Q: The target is 2-amino-4-hydroxy-6-hydroxymethyldihydropteridine pyrophosphokinase from Planctomycetota.

Target sequence: MLETVYIALGANLGNRERNLRNAYEYMSASEDIHTLKISRFYETAPLGGPLQPMFLNAALELQTSLTPHQLLEKLQHIELRMGRIRKEKWGPRTIDIDILLFGDRIVEDDQLKIPHPLMHERIFVLEPLVEIAPDMVHPVLKKTILQIYQEFKTFNQ

Starting minibinder: SLEALREALEQFLESLKEFIRFSLAFRAKAKDKASGGVSEQDKEYYRVVLQNLIKDFRGFLDALAAQ

A: None of these binders has been made or tested; all structures and binding effects are predictions.

Q: Is Q11D a substitution I'd regret ordering?

A: Probably; predicted binding gets much worse. Binder Gln11, on helix 1, rests against target Asn15, and with aspartate there the binder has no reliable placement. A shorter, charged side chain may suit that neutral amide poorly, though this contact hardly explains so large a drop. The starting design remains the parent.

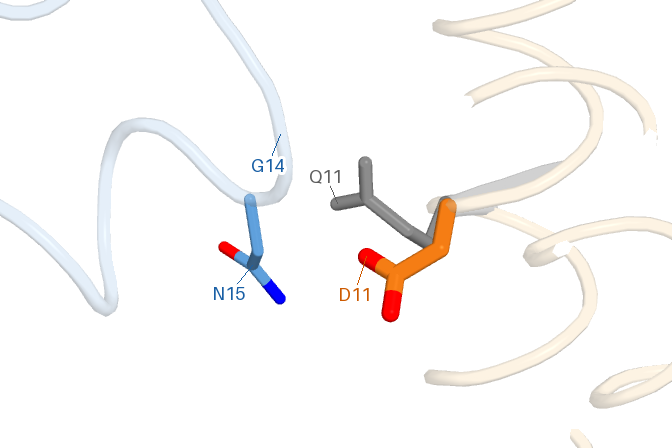
Q11D is overlaid on the parent's pose, with the old side chain gray, the new one orange, and target Gly14 and Asn15 blue. Only one of the repeated predictions is pictured each time, with dashes for its possible hydrogen bonds; the text goes by what most predictions agree on, which may be fewer bonds.

Q: Does E44R/Y45R make the binder stick better?

A: No, it is predicted to bind far worse. On the parent's helix 2, Glu44 forms a salt bridge with target Arg86, while Tyr45 lies among target Leu13, Pro50, Pro53 and Pro92 and hydrogen-bonds to target Gln52. The variant's pose is uncertain. Added positive charge near Arg86 could be unfavorable, but neither substitution can be blamed alone.

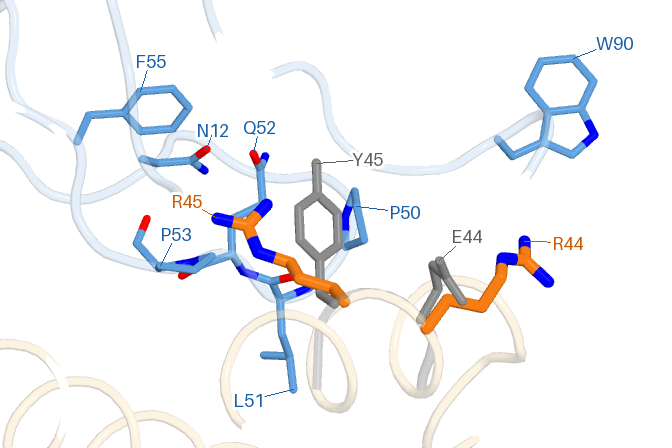
E44R/Y45R is overlaid on the parent's pose near target Pro50, Gln52, Pro53 and Trp90.

Q: True or false: R21E would boost affinity.

A: False; computed affinity falls sharply. Binder Arg21, on helix 1, hydrogen-bonds to the backbone of target Gln52 and leans on target Met54. Glutamate is shorter, oppositely charged and unable to donate that bond, which may be why no convincing complex emerges.

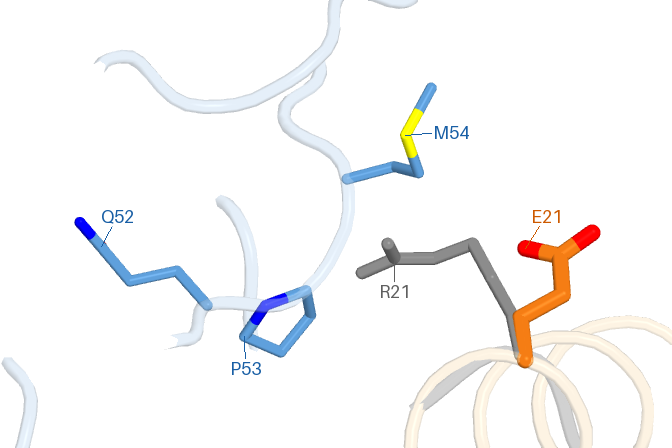
R21E is overlaid on the parent's pose beside target Gln52, Pro53 and Met54.

Q: Explain what F26Y does to binding.

A: It leaves predicted binding about the same. Either ring at this helix 1 position meets target Leu51, so the added hydroxyl seems to offer little. The parent keeps Phe26.

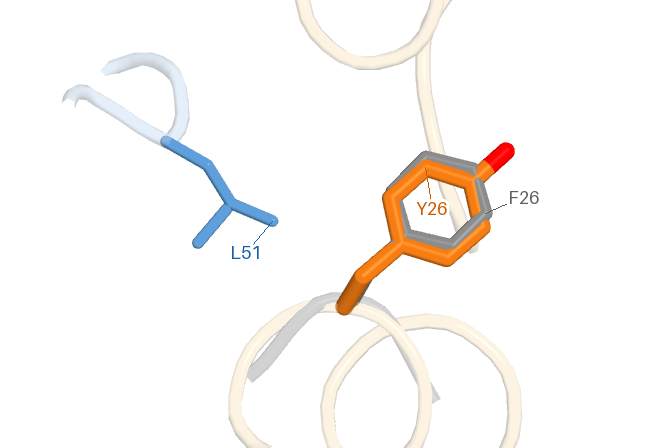
F26Y is shown beside target Leu51.

Q: Would I regret ordering F22V/E44K?

A: Probably; modelled binding gets worse. Binder Phe22, on helix 1, covers target Leu51, Gln52 and Pro53, and binder Glu44 pairs with target Arg86. Valine offers less nonpolar surface and lysine reverses a charge. Either could matter, but they change together, and the resulting pose is too uncertain to interpret.

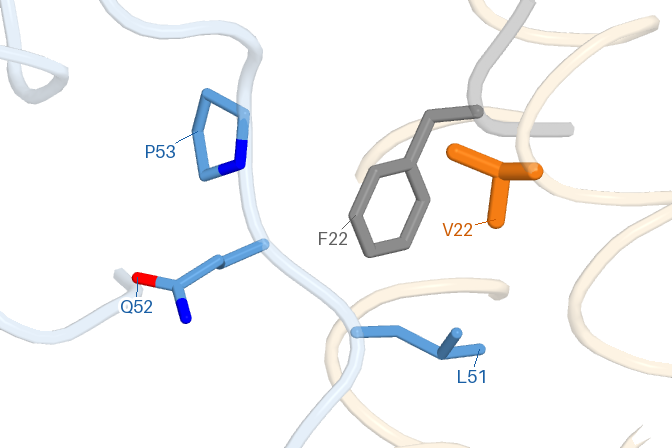
F22V is shown with target Leu51, Gln52 and Pro53.

Q: Does D42L give the binder a better hold?

A: No, predicted binding is much weaker, with no dependable pose. Binder Asp42, on helix 2, sits against target Pro50 and Leu51 and hydrogen-bonds to the Leu51 backbone. Leucine's side chain cannot make that bond, so it may leave a polar group in this loop without a partner.

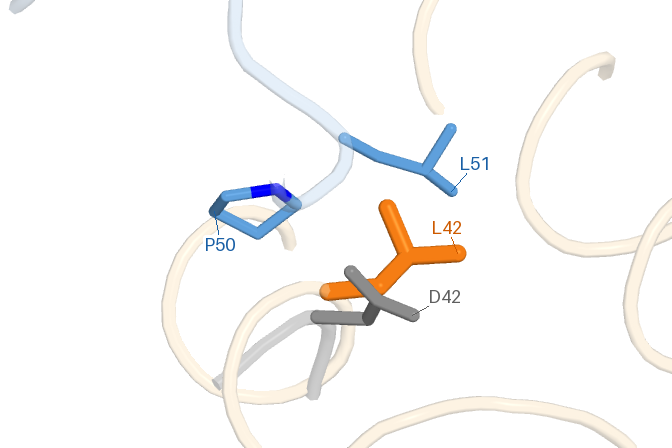
D42L is overlaid on the parent's pose at target Pro50 and Leu51.

Q: True or false: F22I raises affinity.

A: False; predicted affinity stays level. Binder Ile22 keeps target Leu51 but gives up the ring's contacts with Gln52 and Pro53. The binder shifts: its Lys29 gains a hydrogen bond to the backbone of target Gly49, while the salt bridge from its Glu14 to target Arg16 is among the losses. These changes may offset each other, and Phe22 stays.

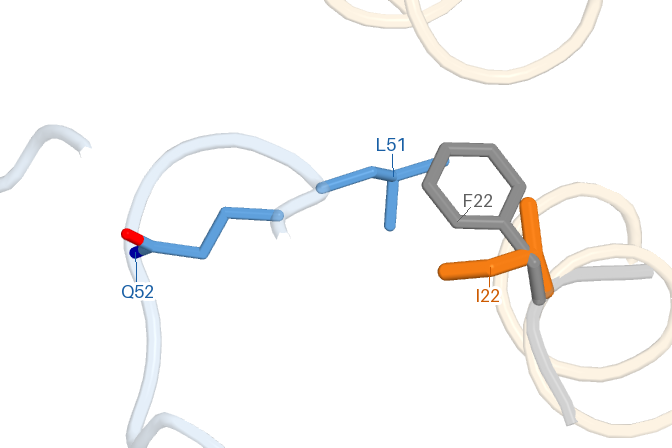
F22I is shown near target Leu51 and Gln52, with the parent overlaid on the new pose.

Q: What does V48W do to binding?

A: It severely impairs modelled binding. Binder Val48, on helix 2, nestles among target Leu13, Ile85, Arg86 and Pro92. The variant cannot be placed reliably, plausibly because tryptophan is too bulky for that space.

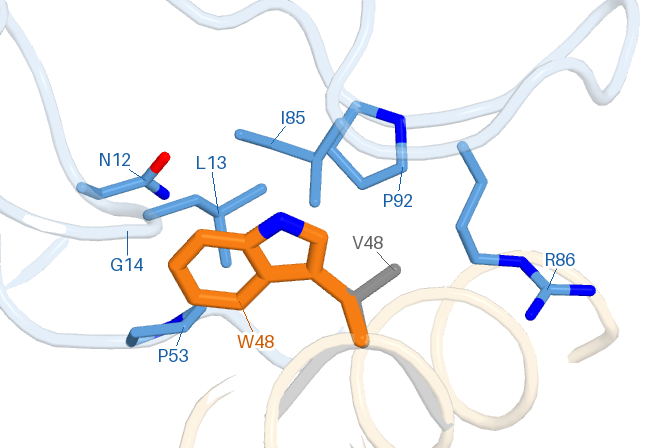
V48W is overlaid on the parent's pose among target Leu13, Ile85, Arg86 and Pro92.

Q: Is D42E an order I'd regret?

A: Probably; binding is predicted to weaken, and the pose becomes uncertain. Glutamate keeps the charge of binder Asp42 but adds a methylene. Taken with the leucine result, this suggests that the bond to the backbone of target Leu51 needs an acceptor at just aspartate's reach.

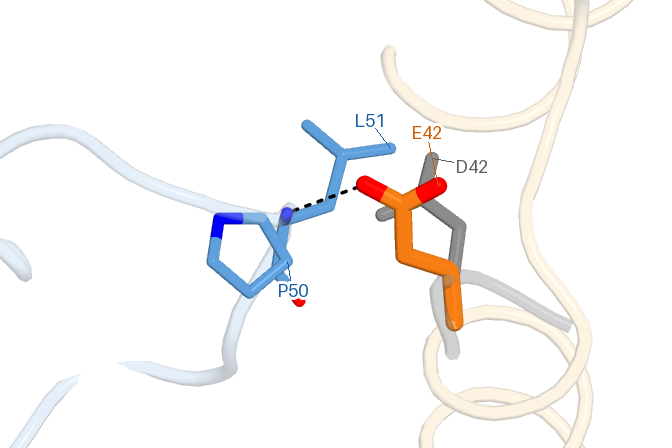
D42E is shown with target Pro50 and Leu51.

Q: Does E44F help the binder stick?

A: No, predicted binding stays roughly where it was. Binder Phe44 trades the salt bridge with target Arg86 for contact with target Pro92, while binder Tyr45 and Val48 lose some interactions. The salt bridge appears replaceable, but the parent is unchanged.

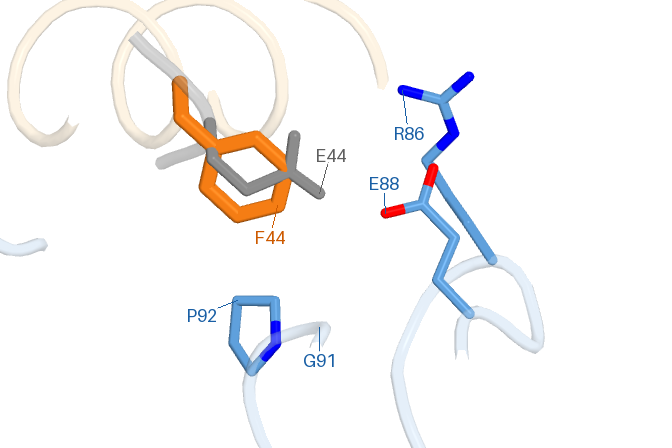
E44F is shown near target Arg86, Glu88 and Pro92.

Q: True or false: Y45N would boost affinity.

A: True, computed affinity goes up. Binder Tyr45 has broad packing and a hydrogen bond to target Gln52. Asn45 keeps the contact with target Pro92 and instead bonds to the backbones of target Leu51 and Trp90. Bridging two loops with a small amide seems to outweigh the losses, which include the contacts of binder Val48 and Gln51 with target Arg86. This variant becomes the parent.

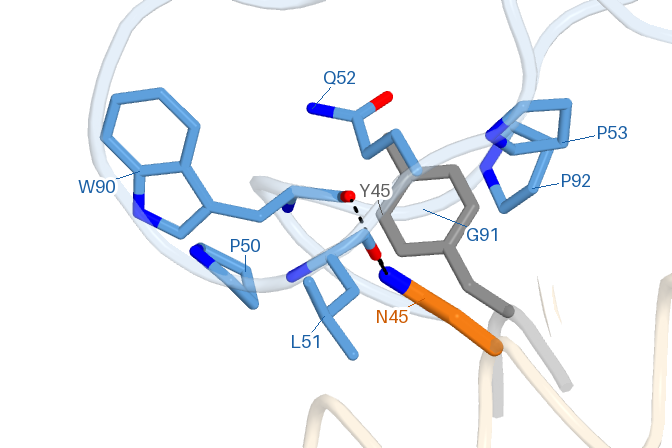
Y45N is shown among target Leu51, Gln52, Trp90 and Pro92.

Q: Explain what E18Q does to this parent.

A: It greatly enhances predicted binding. Binder Glu18, on helix 1, touches target Pro53 and hydrogen-bonds to the backbone of target Met54. Gln18 keeps Pro53, adds target Leu13, and bonds instead to the backbones of target Asn12 and Gly14. An amide can donate as well as accept hydrogen bonds, and costs less to bury than a charge, which likely suits this loop. E18Q is carried forward.

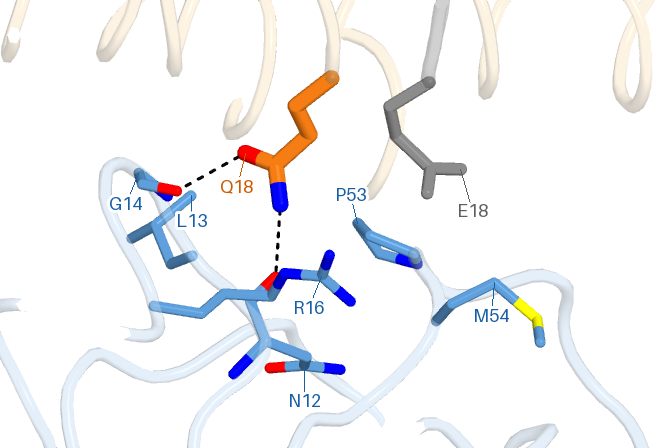
E18Q is shown with target Asn12, Leu13, Gly14, Pro53 and Met54.

Q: Would I regret ordering L24A/N52Q?

A: No, it improves modelled binding. On helix 2, binder Asn52 touches target Leu13, and the longer Gln52 also reaches target Gly14. Binder position 24, on helix 1, has no consistent target contact as leucine or alanine. The added reach may help, but this round cannot separate the substitutions, and both enter the parent.

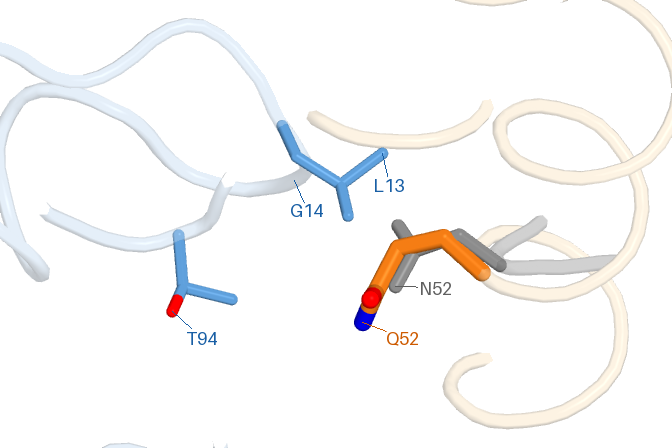
N52Q is shown near target Leu13, Gly14 and Thr94.

Q: Does E7D make the binder stick better?

A: No, expected binding is about the same. The backbone of binder Glu7, on helix 1, hydrogen-bonds to target Arg18, whereas Asp7 makes no lasting contact. That bond seems dispensable, and the parent stands.

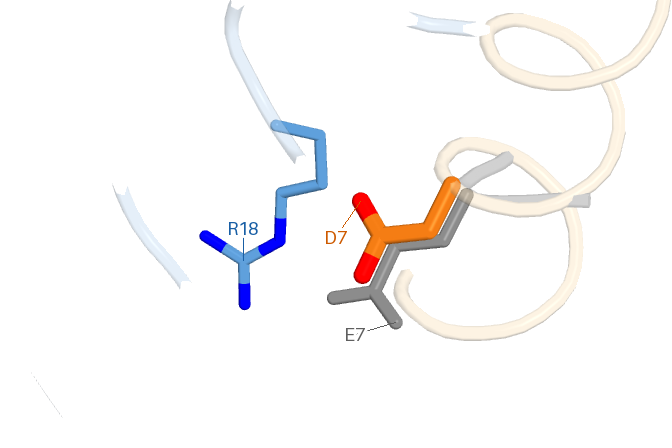
E7D is shown with target Arg18.

Q: True or false: E10D increases affinity.

A: False; predicted affinity holds level. Binder Glu10, on helix 1, forms a salt bridge with target Arg18, while the shorter Asp10 only grazes that residue and target Asn15. The ion pair apparently adds little. Glu10 is retained.

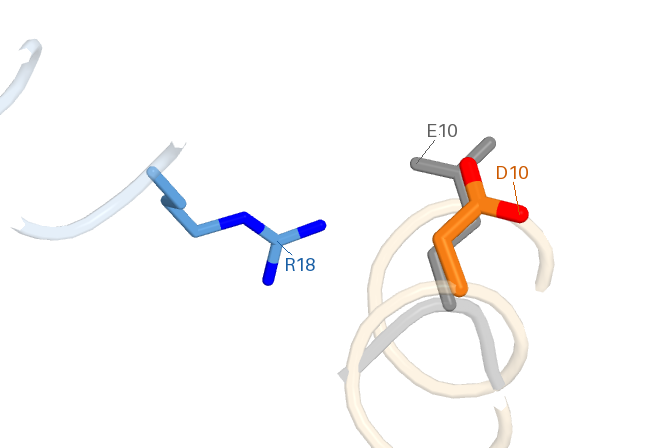
E10D is shown with target Arg18.

Q: How does S15K affect binding?

A: It greatly impairs predicted binding. Binder Ser15, on helix 1, just brushes target Gly14 and Asn15, and lysine presses against both. Some contacts form elsewhere, but binder Glu7 and Glu10 lose target Arg18, and binder Glu14 loses target Asn15. Since the Arg18 contacts look expendable, a long, charged side chain crowding the loop is a likelier cause.

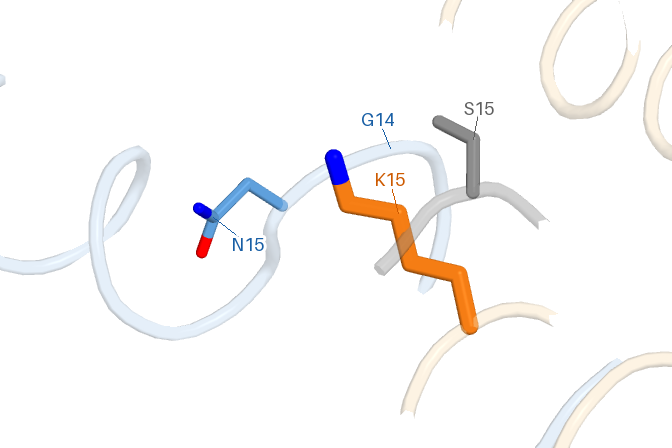
S15K is shown beside target Gly14 and Asn15.

Q: Is Q52L in the binder something I'd regret?

A: Probably; computed binding gets worse. Binder Leu52 keeps target Leu13 but loses target Gly14. Asparagine also lacks that contact, so glutamine may offer a useful combination of length and polarity. The parent keeps Gln52.

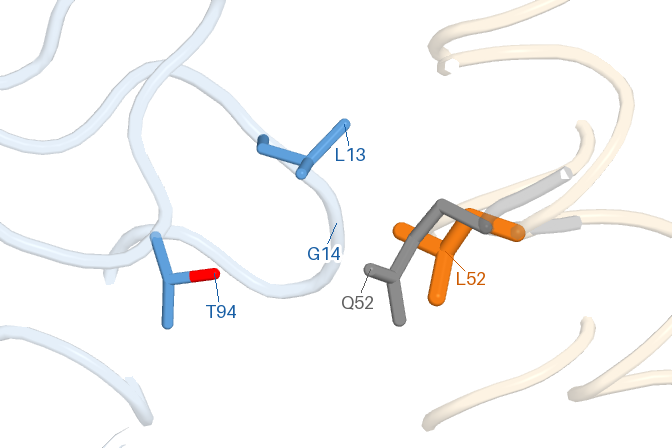
Q52L is shown near target Leu13, Gly14 and Thr94.

Q: Does E14A tighten binding?

A: No, predicted binding stays about where it was. On helix 1, binder Ala14 touches target Asn15 just as Glu14 does, and binder Gln11 gains a hydrogen bond to that residue. The carboxylate seems unnecessary here, though the substitution is not carried forward.

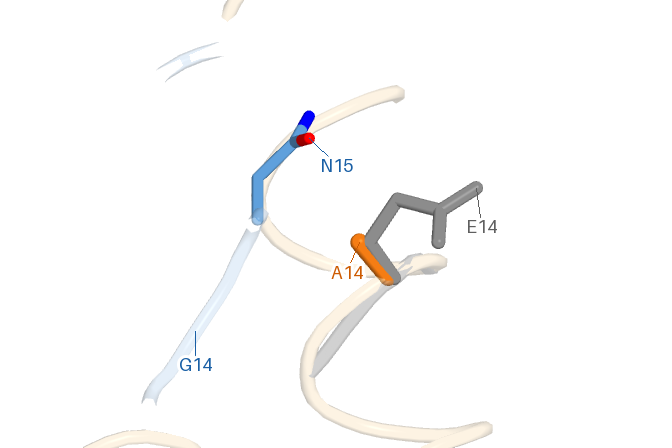
E14A is shown beside target Gly14 and Asn15.

Q: True or false: E44H would boost affinity.

A: False; modelled affinity stays level. In this parent, Glu44 only skims target Arg86, and His44 is similarly marginal against target Glu88. Neither seems to contribute much, and Glu44 stays.

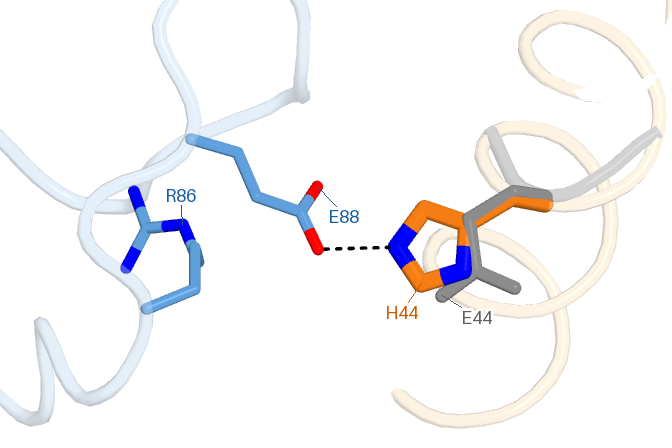
E44H is shown near target Arg86 and Glu88.

Q: Which design ranks best overall?

A: The one carrying E18Q/L24A/Y45N/N52Q, which has a confidently modelled interface and is predicted to bind far better than the start.

Its sequence: SLEALREALEQFLESLKQFIRFSAAFRAKAKDKASGGVSEQDKENYRVVLQQLIKDFRGFLDALAAQ

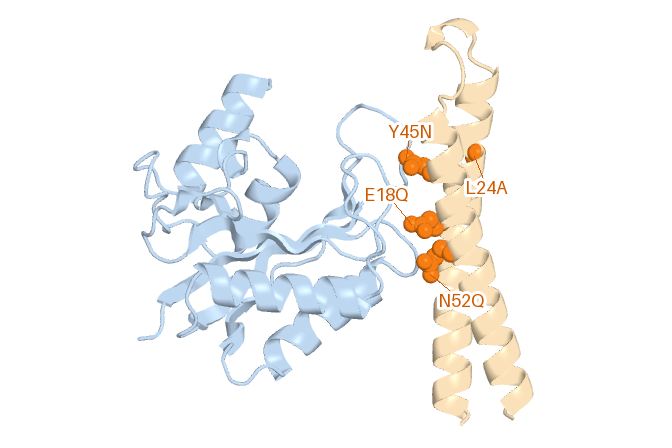
The whole complex shows the target in pale blue and the binder in pale orange, with side chains that differ from the start as orange spheres.

Q: What does this target want from a binder?

A: The predictions favor polar side chains sized to meet the backbone of its loops. Binder Gln18 bonds to target Asn12 and Gly14, binder Asp42 to target Leu51, and binder Asn45 to target Leu51 and Trp90. Glutamine is also preferred at binder position 52, against target Leu13 and Gly14. Binder Arg21 is worth keeping: in the best design it pairs with target Glu43 and rests on target Met54, despite lying near target Arg16.

Nonpolar contacts surround these bonds. Binder positions 22 and 26 cover target Leu51, with phenylalanine or isoleucine accepted at the first and phenylalanine or tyrosine at the second. The binder's compact Val48 fits against target Leu13 and Pro92. Binder positions 7, 10, 14 and 44 tolerate the single substitutions tried.

On the binder, the predictions argue against aspartate at 11, lysine at 15, glutamate at 21, leucine or glutamate at 42, tryptophan at 48 and leucine at 52, as well as the pairs E44R/Y45R and F22V/E44K.